The target is a DUF4166 domain-containing protein from Planctomycetia.

Target sequence: MGSEFARLHSRIQEQYGITSVSQSAFIGRGVMEEVWHGRWYTVPFLFLGATRRILFPETGRGIPFEIRNYAYLDDLGRETVTWKRVFEFPRRTRDFDEYFVYSERQGGPVLYAGTHQHLSVDLVFEAATDGSLVVTTTRQQVHVGPFSIPFPRFFSGDAWVRESFDEERQCFLVDVAISNRFWGRILGYRGWFRLERVSCSLEDIPDGVHPIRVVGRH

Starting minibinder sequence: GDDDLSPKEKLEALRLGYRMMTAIYNVLDADAGPTPDSEEAQENLAMFQKLLEKFIAQAEKDAQ

In silico complex, binder last:
């Protein structure tokens, strides 16, 4: 993130700035005003992803939303923040978990998706002139045993994410769109949430926050 | 562009896509340990398989 970080709104800097030594976590609640998925043929892929807490097939409006950010050192000693998202759909809840791991080589976080970190995603972070954060995805790799190969672009989830802070409402606004060049729109959501910093030692971190395994390659 | 595919070309692309993703998932599943919620994961996988069959059948009808 580098110099882009300093240009972000201070509340966004606060959210992205926790580490294993901060003794803090973030807990937020809000509403995703719209949650959507792509055309019918994408729906089977979304069910498959849900087996690993990667996306989900449900849609709706006014969906209650919870987000929790926990910072820690993973089993390889890397600074990690787990972003746990909960969408409270009428018929069931869905988890959408992501692991942001600091990479010294890249000078910033790499996203690992899925509880076994089979997928890693390189990210580009940009600060807009209004202090909003824009995140896009670039290189994606799948990791199987000792091997790492490029994730086929036929299946890649290309994300565009904007997060901003609304001073009048005192809340974060988020807009997420995930697409693929061949299949079109896959999934997205937009809405708001309010975020609170809470005291949280490493021992206070709940079960299920850490991935089942970690992958050191990206 | 390539987005203006005939119904038969769409069917072939869909069959290929589902077949490849199933193969990828099976490789990842064999590499993975237990899923974090085996009952929920099994329900999601069953729905994937059911919808895969339904959507392939629909695409076959559309290609005729």
């Amino acid at each position: 993130m580098g110099s882009e970080f300093a240009r972000l709104h201070s509340r966004i800097q606060e959210q992205y700035g926790i580490t294993s030594v901060s003794q803090s976590a973030f807990i937020g609640r809000g509403v995703m005003e719209e949650v959507w998925h792509g055309r019918w043929y994408t729906v089977p892929f979304l069910f498959l992803g849900a087996t690993r807490r990667i996306l989900f097939p449900e849609t709706g409006r006014g969906i209650p939303f919870e987000i929790r950010n926990y910072a820690y050192l993973d089993d390889l000693g890397r600074e990690t923040v787990t972003w746990k998202r909960v969408f409270e759909f009428p018929r069931r809840t869905r988890d959408f978990d992501e692991y942001f791991v600091y990479s010294e080589r890249q000078g910033g976080p790499v996203l690992y998706a899925g509880t076994h970190q089979h997928l890693s995603v390189d990210l580009v972070f940009e600060a807009a002139t209004d202090g909003s954060l824009v995140v896009t995805t670039t290189r994606q790799q799948v990791h199987v045993g000792p091997f790492s190969i490029p994730f086929p672009r036929f299946f890649s989830g290309d994300a565009w994410v904007r997060e901003s802070f609304d001073e009048e409402r005192q809340c974060f606004l988020v807009d997420v769109a995930i697409s693929n060049r061949f299949w079109g729109r896959i999934l997205g959501y937009r809405g708001w949430f309010r975020l609170e910093r809470v005291s949280c030692s490493l021992e206070d971190i709940p079960d299920g926050v850490h991935p089942i395994r970690v992958v050191g390659r990206h | 562009g390539d987005d203006d595919l005939s119904p038969k070309e769409k069917l072939e692309a869909l069959r290929l896509g589902y077949r490849m993703m199933t193969a990828i998932y099976n490789v990842l599943d064999a590499d993975a340990g237990p899923t974090p919620d085996s009952e929920e994961a099994q329900e999601n996988l069953a729905m994937f398989q059911k919808l895969l069959e339904k959507f392939i059948a629909q695409a076959e009808k559309d290609a005729q």

All structures and binding outcomes described here are computed, not measured.

The first mutant changes L to P at position 45, in the binder's second helix, where leucine only grazes target L48 and T51. It is inferior by the score, so the starting design remains the parent, the best design so far. The model cannot place the mutant with confidence. Proline lacks a backbone amide hydrogen and probably disrupts the helix.

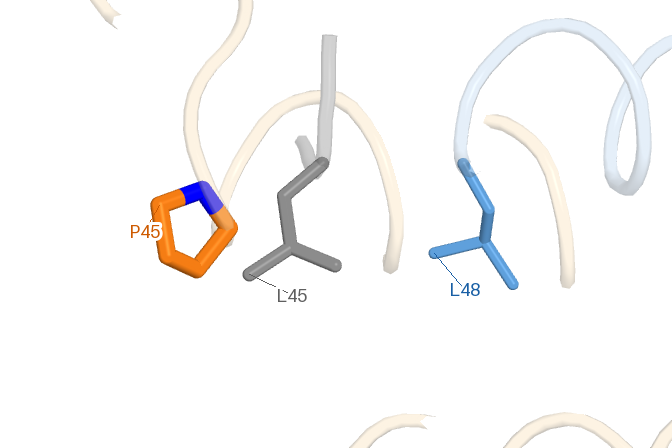
L to P at position 45 beside target L48, with the old side chain gray, the new one orange and the target residue blue. These views use one predicted model apiece and draw its polar contacts as dashes; the description keeps to bonds found in a majority of the models.

Y to F at position 25 removes the hydroxyl from a first-helix tyrosine that lies against target L48 and R52 and hydrogen-bonds to T51 and R52. The substitution is predicted to diminish binding. No reliable pose emerges, which suggests that this parent depends on those hydrogen bonds.

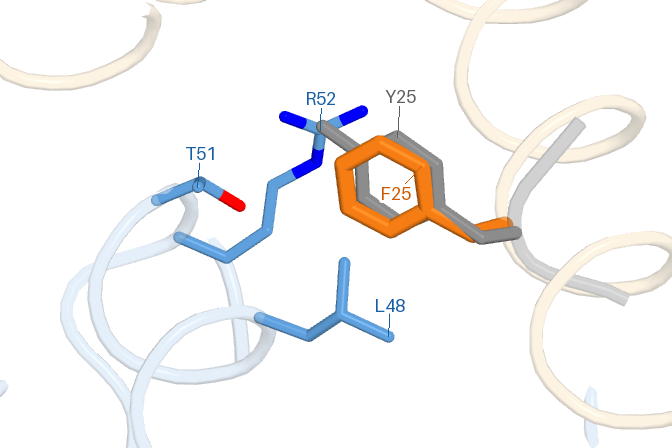
Y to F at position 25, with target L48, T51 and R52.

Binder N44, in the second helix, rests on target F47 and hydrogen-bonds to R94. With N to Q at position 44, the modelled interaction is essentially unchanged. Glutamine keeps both contacts, so the site seems to accept a slightly longer amide.

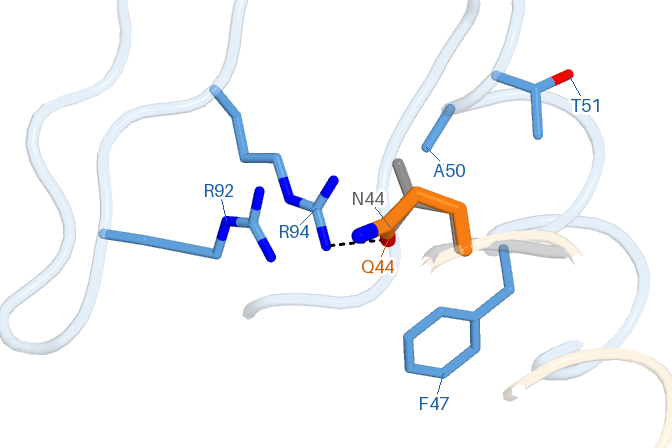
N to Q at position 44, with target F47, A50, T51, R92 and R94.

D to F at position 2 replaces an aspartate in the binder's N-terminal loop that has no stable contact with the target. The modelled interaction gets much stronger, and this mutant becomes the parent. The ring settles among target W40, Y41, F182 and W183, while its backbone hydrogen-bonds to that of F182. Neighbouring binder D3 gains a salt bridge to target R39, along with packing and a hydrogen bond to Y41. Burying a ring in this aromatic cluster probably anchors the loop, outweighing the contacts that binder L14 and Y18 lose with target W40, Y41 and P44.

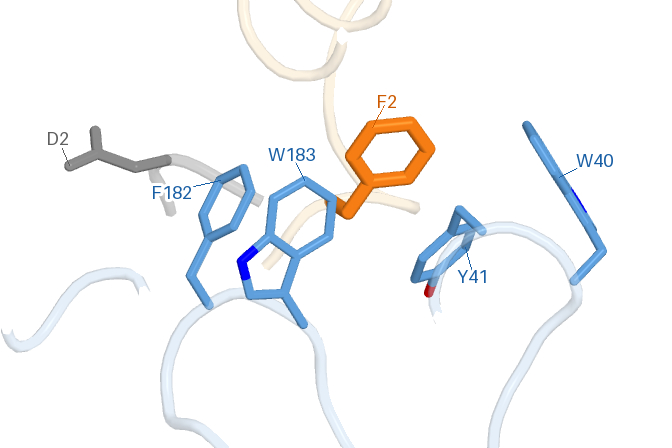
D to F at position 2 among target W40, Y41, F182 and W183, with the old binder laid onto the new pose.

In the new parent, D37 of the second helix forms a salt bridge with target R53. D to E at position 37 is about level by the score and is not kept. The longer acid pairs with target R52 instead, apparently trading one salt bridge for a similar one.

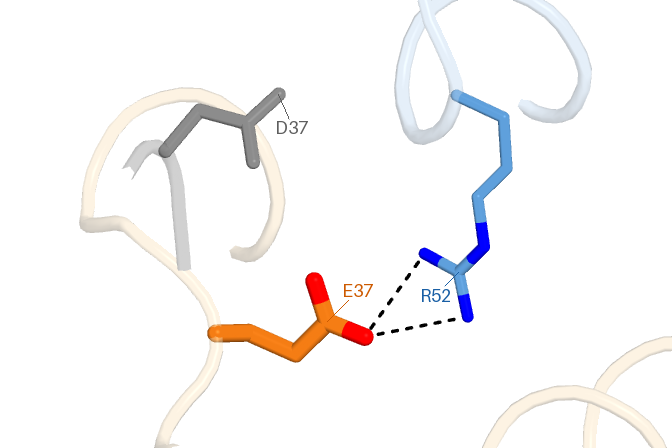
D to E at position 37 near target R52, with the old binder laid onto the new pose.

G to A at position 17 adds a methyl group where the first helix lightly brushes target F45, F154 and F155. Predicted binding hardly moves. Alanine meets target F45, F155 and W183, but losses elsewhere, including the salt bridge from binder D37, may offset that packing.

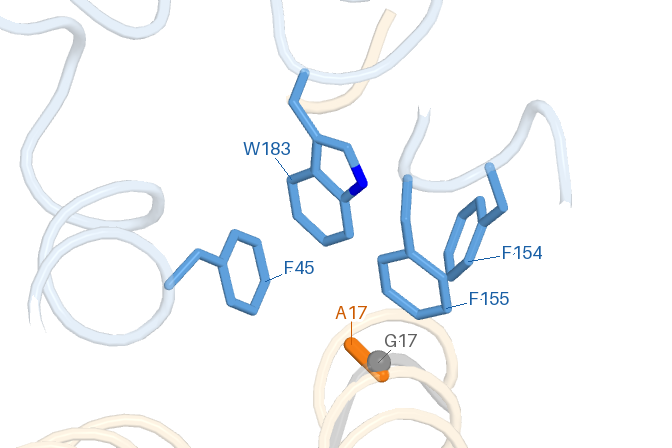
G to A at position 17, with target F45, F154, F155 and W183.

Binder N26, also in the first helix, has no lasting partner on the target. N to D at position 26 leaves the design about as likely to bind, by the model. Aspartate finds no partner either, so the added charge presumably lies outside the interface.

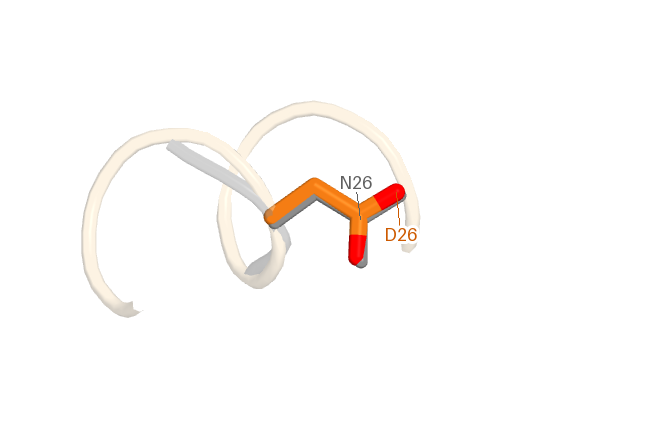
N to D at position 26, with no target residue near enough to draw.

A to F at position 13 enlarges a first-helix residue that touches target F182. The mutant is neither superior nor inferior by the score. Its ring keeps that contact and also reaches target F154; the contacts do not explain why this brings no benefit.

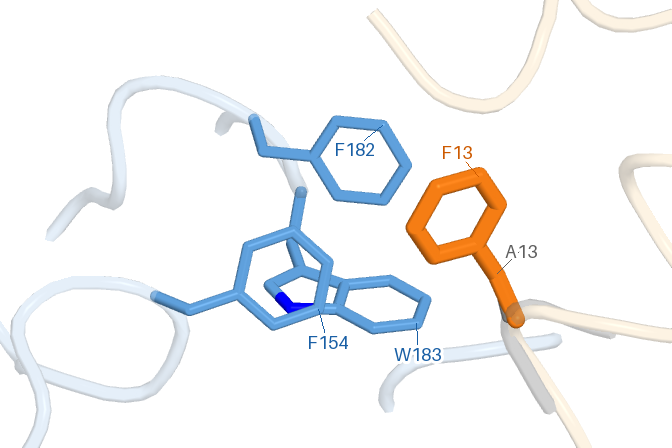
A to F at position 13, with target F154, F182 and W183.

D to Q at position 3 neutralizes the loop aspartate that pairs with target R39 and hydrogen-bonds to Y41. The modelled interaction holds steady. Glutamine gives up the salt bridge but lies against both residues and keeps the hydrogen bond. Binder L14 and Y18 recover their earlier contacts, which may compensate.

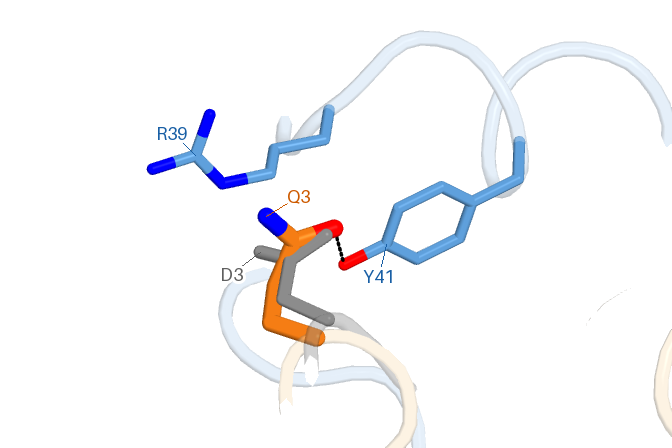
D to Q at position 3, with target R39 and Y41.

A double mutant combines I to L at position 24 with E to S at position 40. In the parent, the first-helix isoleucine touches target P152, and the second-helix glutamate forms a salt bridge with target R92. Together the substitutions have little predicted effect. Leucine shifts to target F151 and serine hydrogen-bonds to R92, so each contact seems to find a workable replacement.

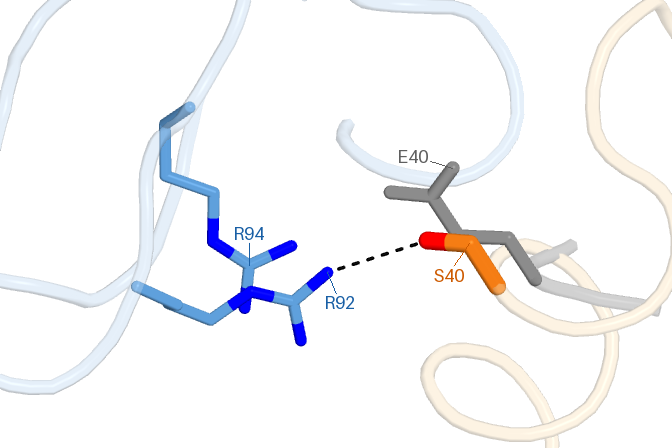
E to S at position 40, with target R92 and R94.

D to Y at position 3 and E to F at position 40 put rings in place of the acids that pair with target R39 and R92. This mutant is far less likely to bind, by the model. The rings lean on the same arginines, but both salt bridges are gone, as is the hydrogen bond from position 3 to target Y41. Since glutamine and serine are tolerated, losing polar bonding altogether may matter more than losing either charge, though neither substitution can be blamed alone.

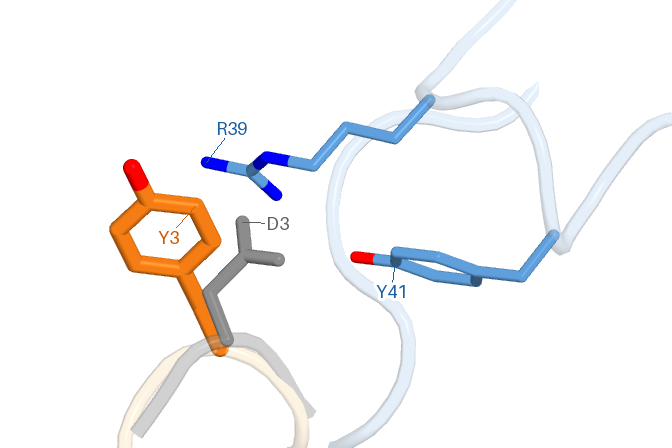
D to Y at position 3, with target R39 and Y41.

The next mutant alters the second helix twice, with N to W at position 44 and F to L at position 55. In this parent, the asparagine touches target A50 and hydrogen-bonds to R94, while the phenylalanine spans target W40 and P44. The pair is predicted to diminish binding sharply. Tryptophan lies on target F47 without the hydrogen bond, and leucine reaches only W40. Binder D3 also loses its hold on target Y41. Either substitution, or both, could be responsible.

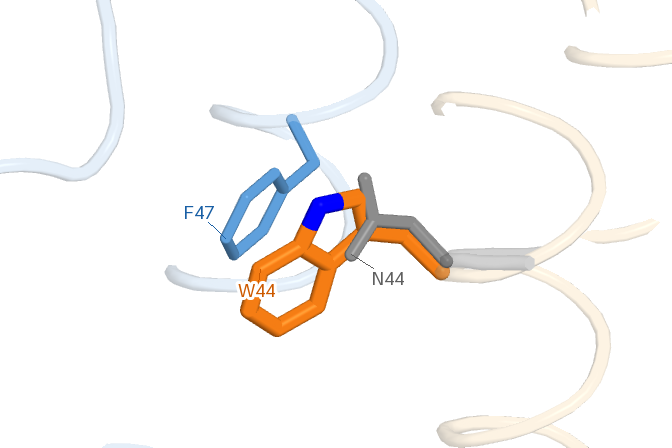
N to W at position 44 near target F47, with the old binder laid onto the new pose.

F to Y at position 55 adds a hydroxyl to the ring that covers target W40 and P44. By the score, mutant and parent are comparable. Tyrosine preserves both contacts, suggesting that the ring does the work and the hydroxyl adds little.

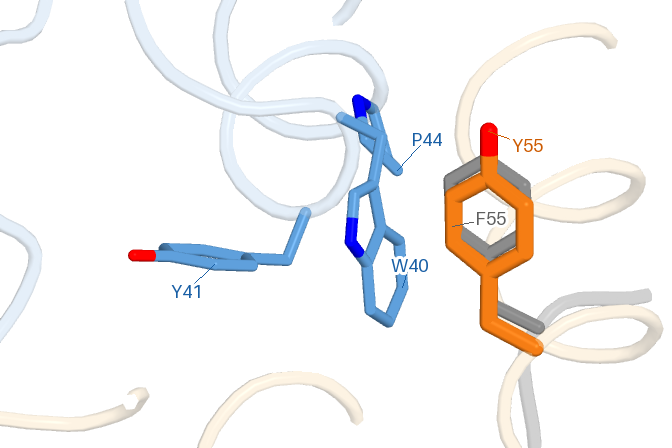
F to Y at position 55, with target W40, Y41 and P44.

Y to F at position 25 now comes with L to M at position 52. In the current parent, the tyrosine rests on target L48 and T51, and the second-helix leucine on target P44 and F45. The modelled interaction stays about the same. Phenylalanine contacts target L48 and R52, and methionine keeps the leucine's partners. Here binder Y25 lacks the hydrogen bonds it makes in the starting design, which may make its hydroxyl dispensable, although compensation by methionine is possible.

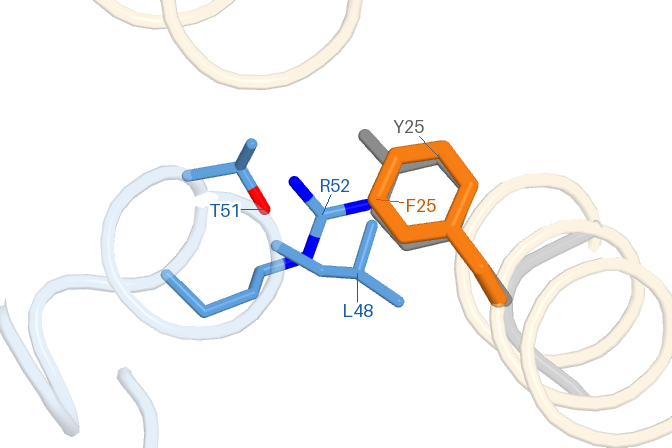
Y to F at position 25, with target L48, T51 and R52.

D to E at position 37 is paired with L to F at position 45. The parent's aspartate bridges to target R53, while its leucine scarcely reaches target L48 and T51. The combination is predicted to boost binding, and both substitutions are kept. Glutamate lies along target R53 and retains the salt bridge, and the new ring sits on target L48. Binder E40 also pairs with R53, though close to the like charge of target D95, while binder D29 loses its bridge to target R52. Because the substitution at position 37 is neutral alone, the gain probably comes from the ring or from the two acting together.

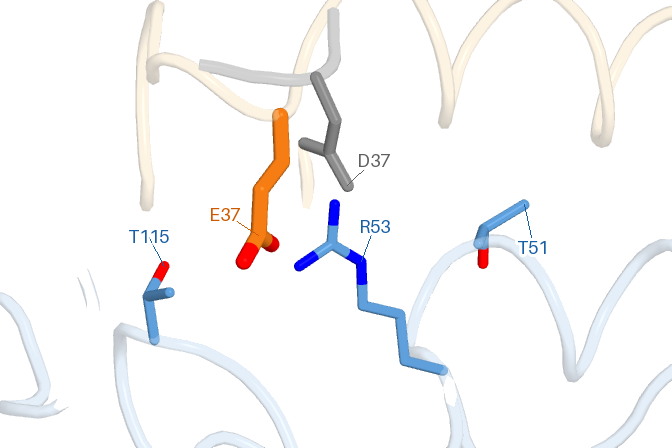
D to E at position 37, with target T51, R53 and T115.

The best design overall carries D to F at position 2, D to E at position 37 and L to F at position 45. It is far superior to the start by the score, and its interface is predicted with confidence.

Final sequence: GFDDLSPKEKLEALRLGYRMMTAIYNVLDADAGPTPESEEAQENFAMFQKLLEKFIAQAEKDAQ

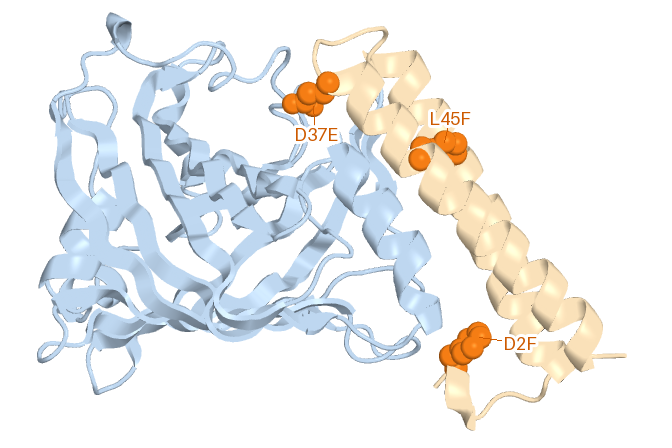
The final complex, with the target pale blue, the binder pale orange and the side chains that differ from the start as orange spheres.

Against this target, the predictions favor above all an aromatic anchor at binder position 2, set among target W40, Y41, F182 and W183. They also favor a broad hydrophobic face: binder M21, Y25, F45, M47, F48, L51, L52 and F55 cover the target's helical surface from W40 to L48, while binder M20 and I24 reach the loop around target P152. A ring suits binder positions 25 and 55, with tyrosine the safer choice at 25.

Where the binder meets the target's arginines, polar side chains are favored: an acid or other hydrogen-bonding group at positions 3 and 40, an acid at 37 and an amide at 44. Extra bulk at 13 or 17 brings no predicted gain. The changes to avoid are proline at 45, rings at both 3 and 40, and tryptophan at 44 combined with leucine at 55.